# A nanobody against a glutaredoxin-like protein

The target is a glutaredoxin-like protein from Chytriomycetaceae.

Target sequence: MPNRIRSVFLVARQMSTNSSQRIDLTLYSRKFCGLCDHARDNILSLQSDYQFNFAVKDIDAKENKEWKEKYNYEVPVLHINDKPAFMNAVPVEDLANILSQLTK

Starting nanobody, numbered sequentially along the chain: QVQLQESGGGLVQAGGSLRLSCAASGTSSIILNMGWYRQAPGKEREFVATILIDGSTNYADSVKGRFTISRDNAKNTVYLQMNSLKPEDTAVYYCAVDLVVGRSDAYWGQGTQVTVSS

Modelled complex:
């Protein structure tokens, strides 16, 4: 089903990523999810060392039906600059390595 | 500019196996996602498999249990082990990668032909 997978890995074309210094992290999460809470804490722990925008999306919210269909069994899922990078966990050391390369 | 080189395609009998490789070069950027797509004559390009930087995988239903995607991050190379091949798997297979920075669309290789004879 190419159209289904294409929507996960092919975001509508945008020129906004050309702002080279900007790092956007989006955590797809749900309530009452211990793994999600741990991932969020790991991400927040890095804000003292790295500058990035951070948003959390509740996949059970009405406006996030597409993400619920995609990530219902995979949360937590972290997108970096609108691209999926981590599923089920966000290890702090792995994320720090990526952030350090993005901020040099 | 990132460059992708697929290899490992060829002609194989039904029930056989092939291993595709795709090496990415020409970038110092982190590669978040690597994957394989395929296109049979007269059909749209379709998803086969992807693997994220953390090792998480996704497969099209038509290949689950038969194909295995893997990656070697030190070599910036993605692999597709294709077992129990069927004539319906005949297609040009394309490697695709997403860089952490830059445009939102994937970079694509030139493709490698896989032909499965019955």

All structures and effects on binding described here are computed predictions, not measurements.

## The loops along the target's strand

The first mutant carries Leu52His in CDR2, and its predicted binding is far weaker than that of the baseline, the best design so far. The binder's Leu52 lies against target Pro84, Ala85 and Met87, whereas the mutant has no reliable placement. A polar ring probably suits this nonpolar stretch of strand poorly.

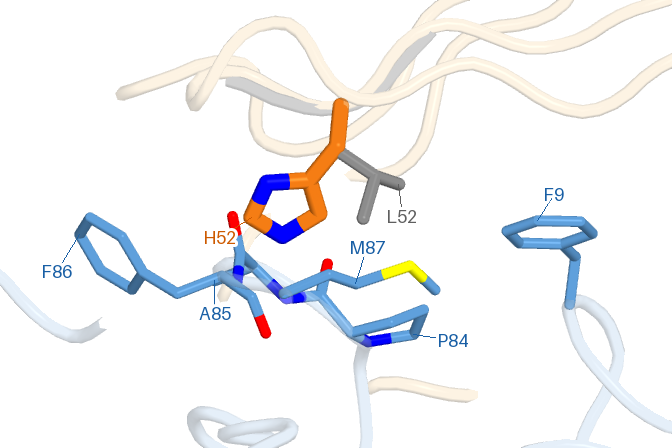
Leu52His, overlaid on the baseline pose near target Pro84, Ala85 and Met87, with the old side chain gray, the new one orange and target residues blue. Here and below, any dashes link polar atoms that lie close in one sampled model; some don't hold up in repeat predictions, and the text doesn't count them.

With Leu32Gly in CDR1 and Arg103Gln in CDR3, predicted binding drops sharply. In the baseline, Leu32 rests on target Lys83 and the backbone of Arg103 hydrogen-bonds to it. The mutant cannot be placed with confidence. Glycine removes packing surface and may loosen the loop, but either swap could be responsible.

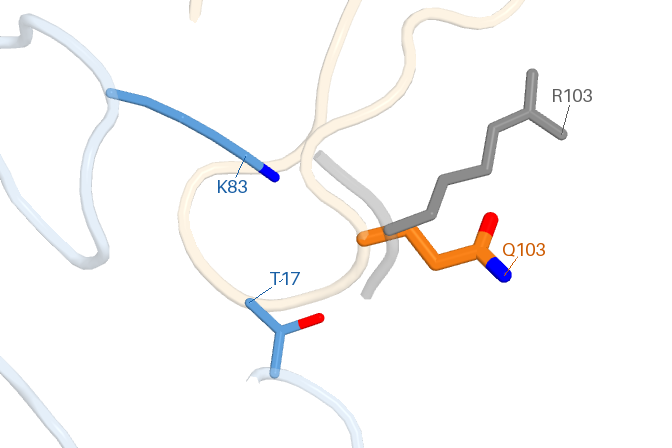
Arg103Gln, overlaid on the baseline pose near target Thr17 and Lys83.

Ile53Tyr in CDR2 makes for an essentially unchanged binder in the prediction. Isoleucine contacts target Ala85, while tyrosine reaches Phe86 and the helix residue Ile98 as the nanobody repositions. One nonpolar contact seems to substitute for another, and the baseline stays.

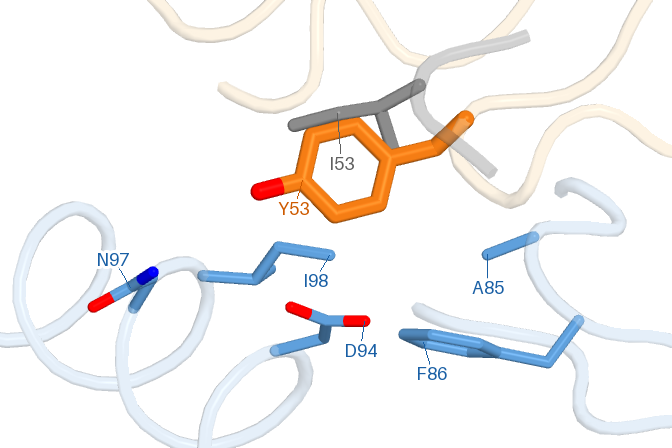
Ile53Tyr beside target Ala85, Phe86 and Ile98.

The next mutant pairs Leu99Glu with Arg103His, both in CDR3, and its modelled binding is much weaker than the baseline's. Both original residues hydrogen-bond to target Lys83 through their backbones, and the mutant finds no dependable position. Any side chain leaves those backbone atoms available, so a change in loop shape is a possible cause.

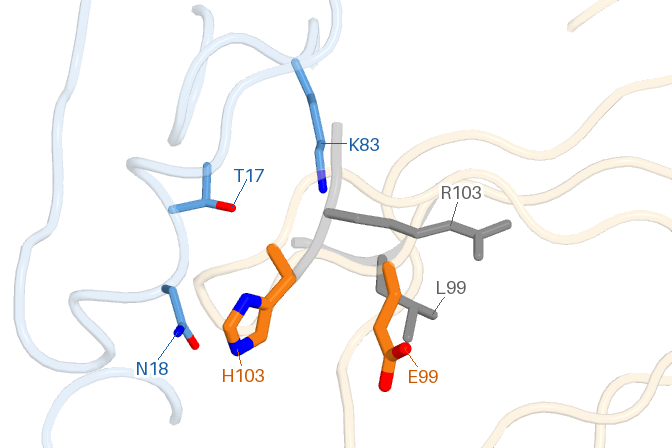
Arg103His and Leu99Glu, overlaid on the baseline pose near target Thr17, Asn18 and Lys83.

When Asn33Tyr in CDR1 joins Arg103Lys and Ala106Leu in CDR3, expected binding falls steeply. Asn33 hydrogen-bonds to the backbone of target Pro84, Arg103 bonds to Lys83, and Ala106 only grazes Leu10. The mutant's placement is uncertain. Tyrosine is probably too long to reproduce the asparagine's bond, though that swap is not tested alone.

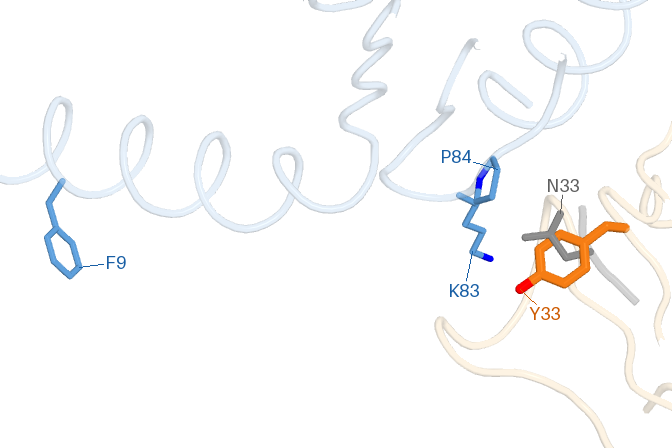
Asn33Tyr beside target Phe9, Lys83 and Pro84.

Leu52Phe with Ser104Tyr in CDR3 yields a far poorer predicted binder, with no trustworthy arrangement on the target. Leu52 covers the target's Pro84, Ala85 and Met87, while Ser104 just brushes Gln14 and Lys83. Phenylalanine keeps position 52 nonpolar, so shape may matter too, unless the new tyrosine is to blame.

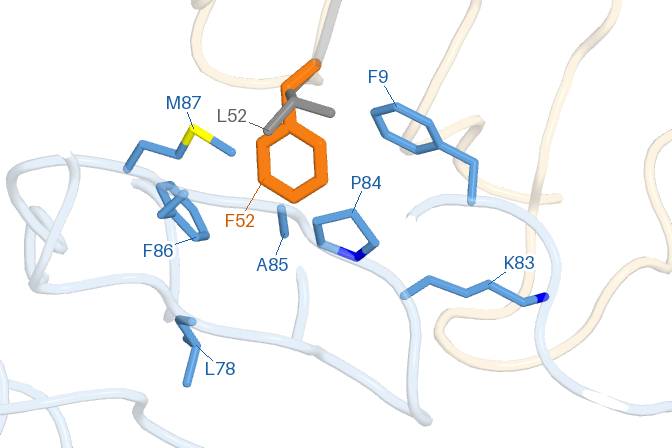
Leu52Phe, overlaid on the baseline pose along the target strand from Lys83 to Met87.

For the mutant combining Asn33Thr with Ser56Arg in CDR2, computed binding is far below the baseline's. Asn33 bonds to target Pro84 and Ser56 sits against Met87, but the mutant has no settled position. Threonine may be too short for the bond, or arginine too bulky beside the methionine.

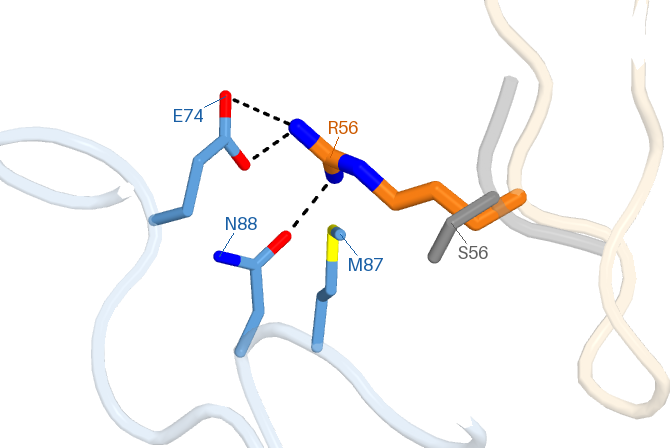
Ser56Arg beside target Glu74, Met87 and Asn88.

## CDR3 and position 53

On introducing Ile53Leu with the CDR3 swaps Val101Arg and Ser104Gly, predicted binding goes down heavily. Ile53 leans on target Ala85, while Val101 and Ser104 make only glancing contacts around Lys83. No convincing complex emerges, and these modest contacts do not explain the loss.

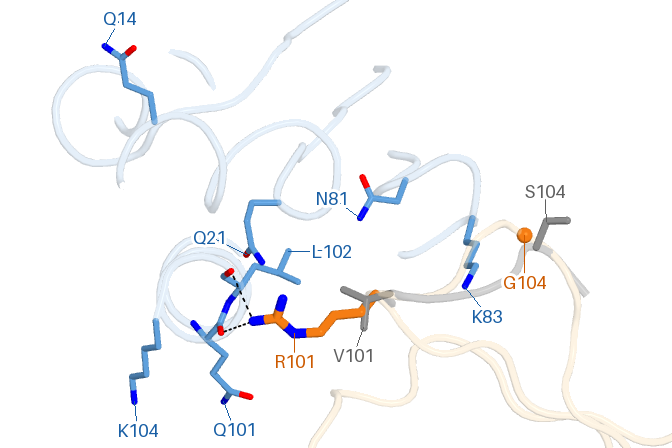
Val101Arg and Ser104Gly near target Asn81, Lys83 and Leu102.

Asp105Thr in CDR3 makes for a much worse binder in the model. Asp105 has no lasting contact with the target, yet the mutant cannot be reliably positioned. The aspartate may support the loop's shape or charge balance, but the contacts offer no explanation.

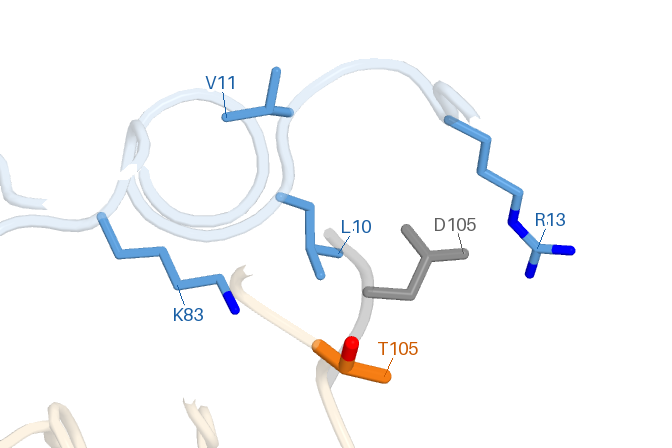
Asp105Thr, overlaid on the baseline pose near target Leu10, Arg13 and Lys83.

Ile53Thr and Asp105Glu together give predicted binding far weaker than the baseline's, again without a credible placement. Threonine offers target Ala85 less nonpolar surface than isoleucine does. Glutamate preserves the charge at the noncontacting position 105, so charge alone is not enough to protect this mutant.

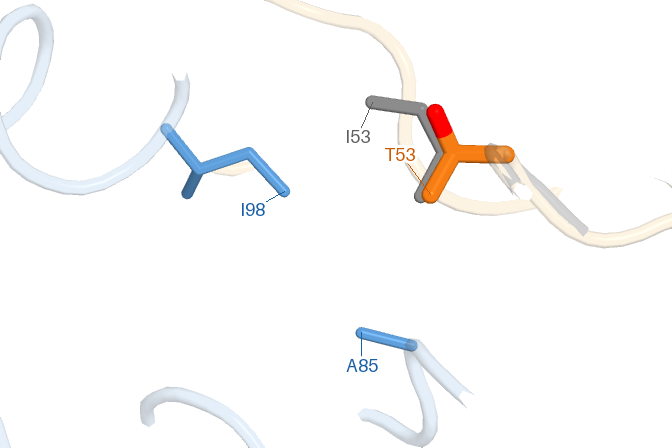
Ile53Thr beside target Ala85 and Ile98.

## The flanks of the strand

With Asn58Leu in CDR2 and Gly102Ser in CDR3, predicted binding goes up. Asn58 only skims target Phe9, but Leu58 nestles against Tyr71, Glu74 and Met87, plausibly extending the nonpolar interface. Gly102 scarcely meets target Thr17, whereas the backbone of Ser102 hydrogen-bonds to Lys83.

The nanobody also moves. Its Leu52 gains target Phe86, Ser104 forms a backbone bond to Lys83, and Arg103 gives up its bond to Lys83 for one to the backbone of Arg22. The credit cannot be divided between the swaps, and both enter the baseline.

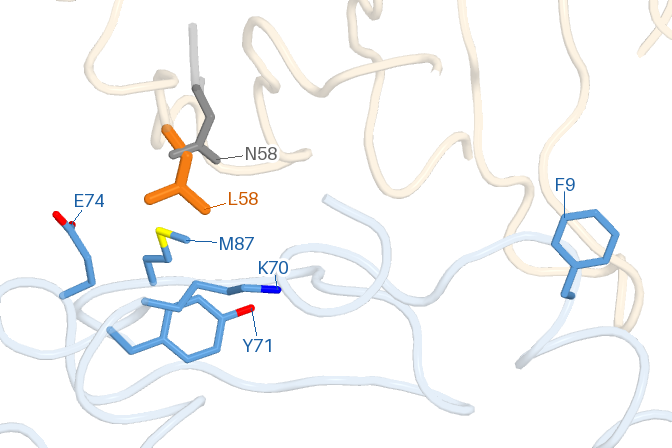
Asn58Leu with target Phe9, Tyr71, Glu74 and Met87.

Asp54Arg in CDR2 makes for a better predicted binder. Aspartate lies against target Phe86 and hydrogen-bonds to the backbone of Met87. Arginine gives up that bond but keeps Phe86 and forms a salt bridge with Asp94 on the helix. The nanobody readjusts, bringing its Ile30 against target Asn97. A long, positive side chain probably suits this spot because it can cover the ring and still reach the acid. The swap is carried forward.

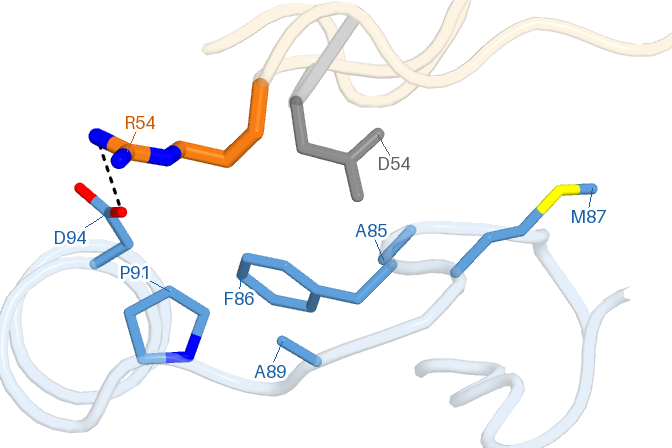
Asp54Arg with target Phe86, Met87, Pro91 and Asp94.

## CDR3 at the target's last helix

The Val100Leu mutant has modelled binding on par with the baseline's. Either side chain fits against target Ile98 and Leu102, as expected of similar aliphatic residues. Elsewhere, binder Leu32 gains Ala85, while Ile30 loses its contacts with Asn97, Ile98 and Gln101. These changes may offset one another, and the baseline is retained.

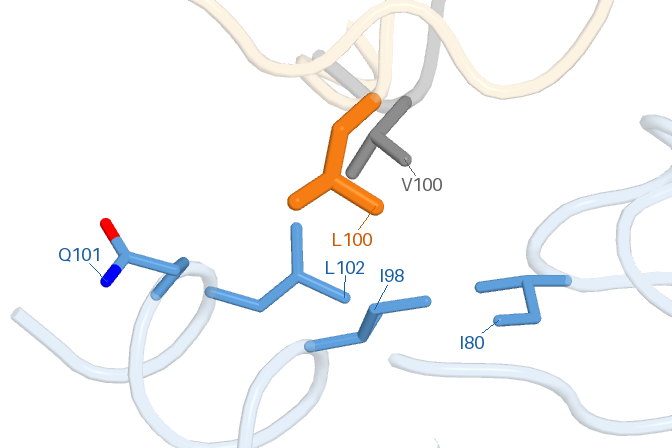
Val100Leu beside target Ile80, Ile98 and Leu102.

When Leu99Glu, Val100Leu and Val101Arg are combined, predicted binding rises. Glu99 keeps the backbone hydrogen bond to target Lys83, and Leu100 adds one while staying against Ile98 and Leu102. Where Val101 merely rests on target Gln101, arginine hydrogen-bonds to that residue's backbone. The nanobody settles differently, and its Ile30 again loses the helix contacts.

The added bonds may account for the gain, and all three swaps join the baseline. Val100Leu alone is neutral, and the other two appear earlier in much poorer mutants, so their value seems to depend on context.

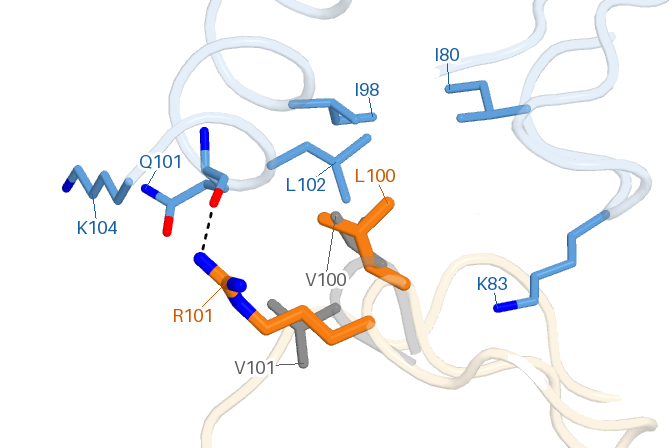
Val100Leu and Val101Arg near target Lys83, Ile98, Gln101 and Leu102.

Arg101Thr with Ser104Glu leaves the binder about unchanged in the prediction. Threonine loses the arginine's bond to target Gln101 and only brushes Lys83 and Leu102. Position 104 grazes Lys83 before and after, and Leu100 loses its backbone bond to it. Neither lost bond seems essential, unless the glutamate compensates. The baseline stands.

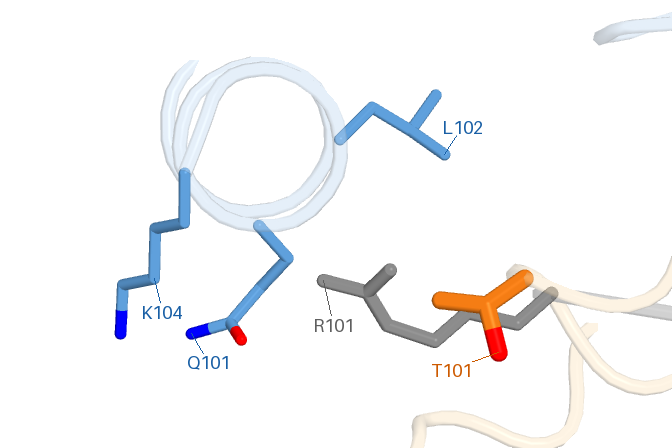
Arg101Thr near target Gln101, Leu102 and Lys104.

## The strand from Lys83 to Met87

The Leu52Tyr mutant is predicted to bind far more weakly than the baseline. Tyrosine retains target Pro84, Ala85 and Met87 but loses Phe86, although binder Ile30 regains Ile98. Together with the histidine and phenylalanine mutants, this suggests that a rigid ring follows the strand's surface less well than leucine does.

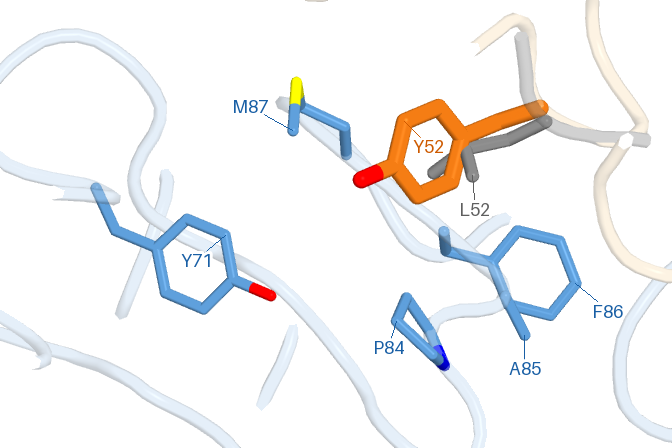
Leu52Tyr with target Pro84, Ala85, Phe86 and Met87.

With Leu32Tyr and Arg103Asn, expected binding declines sharply. Leu32 lies on target Lys83 and Arg103 lightly touches Ser20 and Lys83, but neither replacement holds a contact. The nanobody is displaced: its Ile31 meets target Gln101 and Leu102, while Leu52 loses Phe86. Binder Leu100 leaves Ile98, and its backbone bond moves from Lys83 to Asn81. Either swap could be disturbing the fit along the strand.

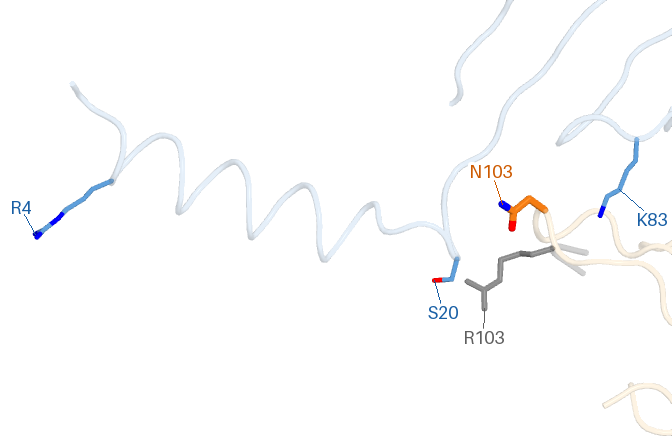
Arg103Asn near target Arg4, Ser20 and Lys83.

## The interface as a whole

The best design carries Asp54Arg, Asn58Leu, Leu99Glu, Val100Leu, Val101Arg and Gly102Ser. Its interface is modelled with confidence, and its predicted binding is far stronger than the starting nanobody's.

Final sequence: QVQLQESGGGLVQAGGSLRLSCAASGTSSIILNMGWYRQAPGKEREFVATILIRGSTLYADSVKGRFTISRDNAKNTVYLQMNSLKPEDTAVYYCAVDELRSRSDAYWGQGTQVTVSS

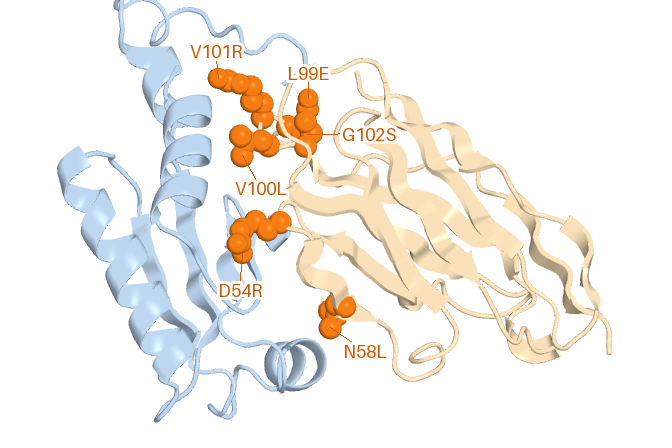
The final complex, with the target pale blue, the binder pale orange and side chains that differ from the start as orange spheres.

The predictions favor a binder that follows the target strand from Lys83 to Met87. Binder Leu32 and Asp98 lie against Lys83, which also hydrogen-bonds to the CDR3 backbone at positions 99, 100 and 102. The short polar side chains of Asn33 and Ser56 meet the target backbone at Pro84 and Met87, and leucine is preferred at position 52 to cover the strand between them.

On the flanks, the predictions favor arginine at 54 to pair with target Asp94, leucine at 58 against Glu74 and Met87, and valine or leucine at 100 against Ile98 and Leu102. Position 53 tolerates tyrosine, and 101 accepts threonine alongside Glu104.

They disfavor rings at position 52 and threonine in place of Asp105. Every mutant altering Leu32, Asn33 or Arg103 also fares much worse, so these are best kept, although none is tested alone.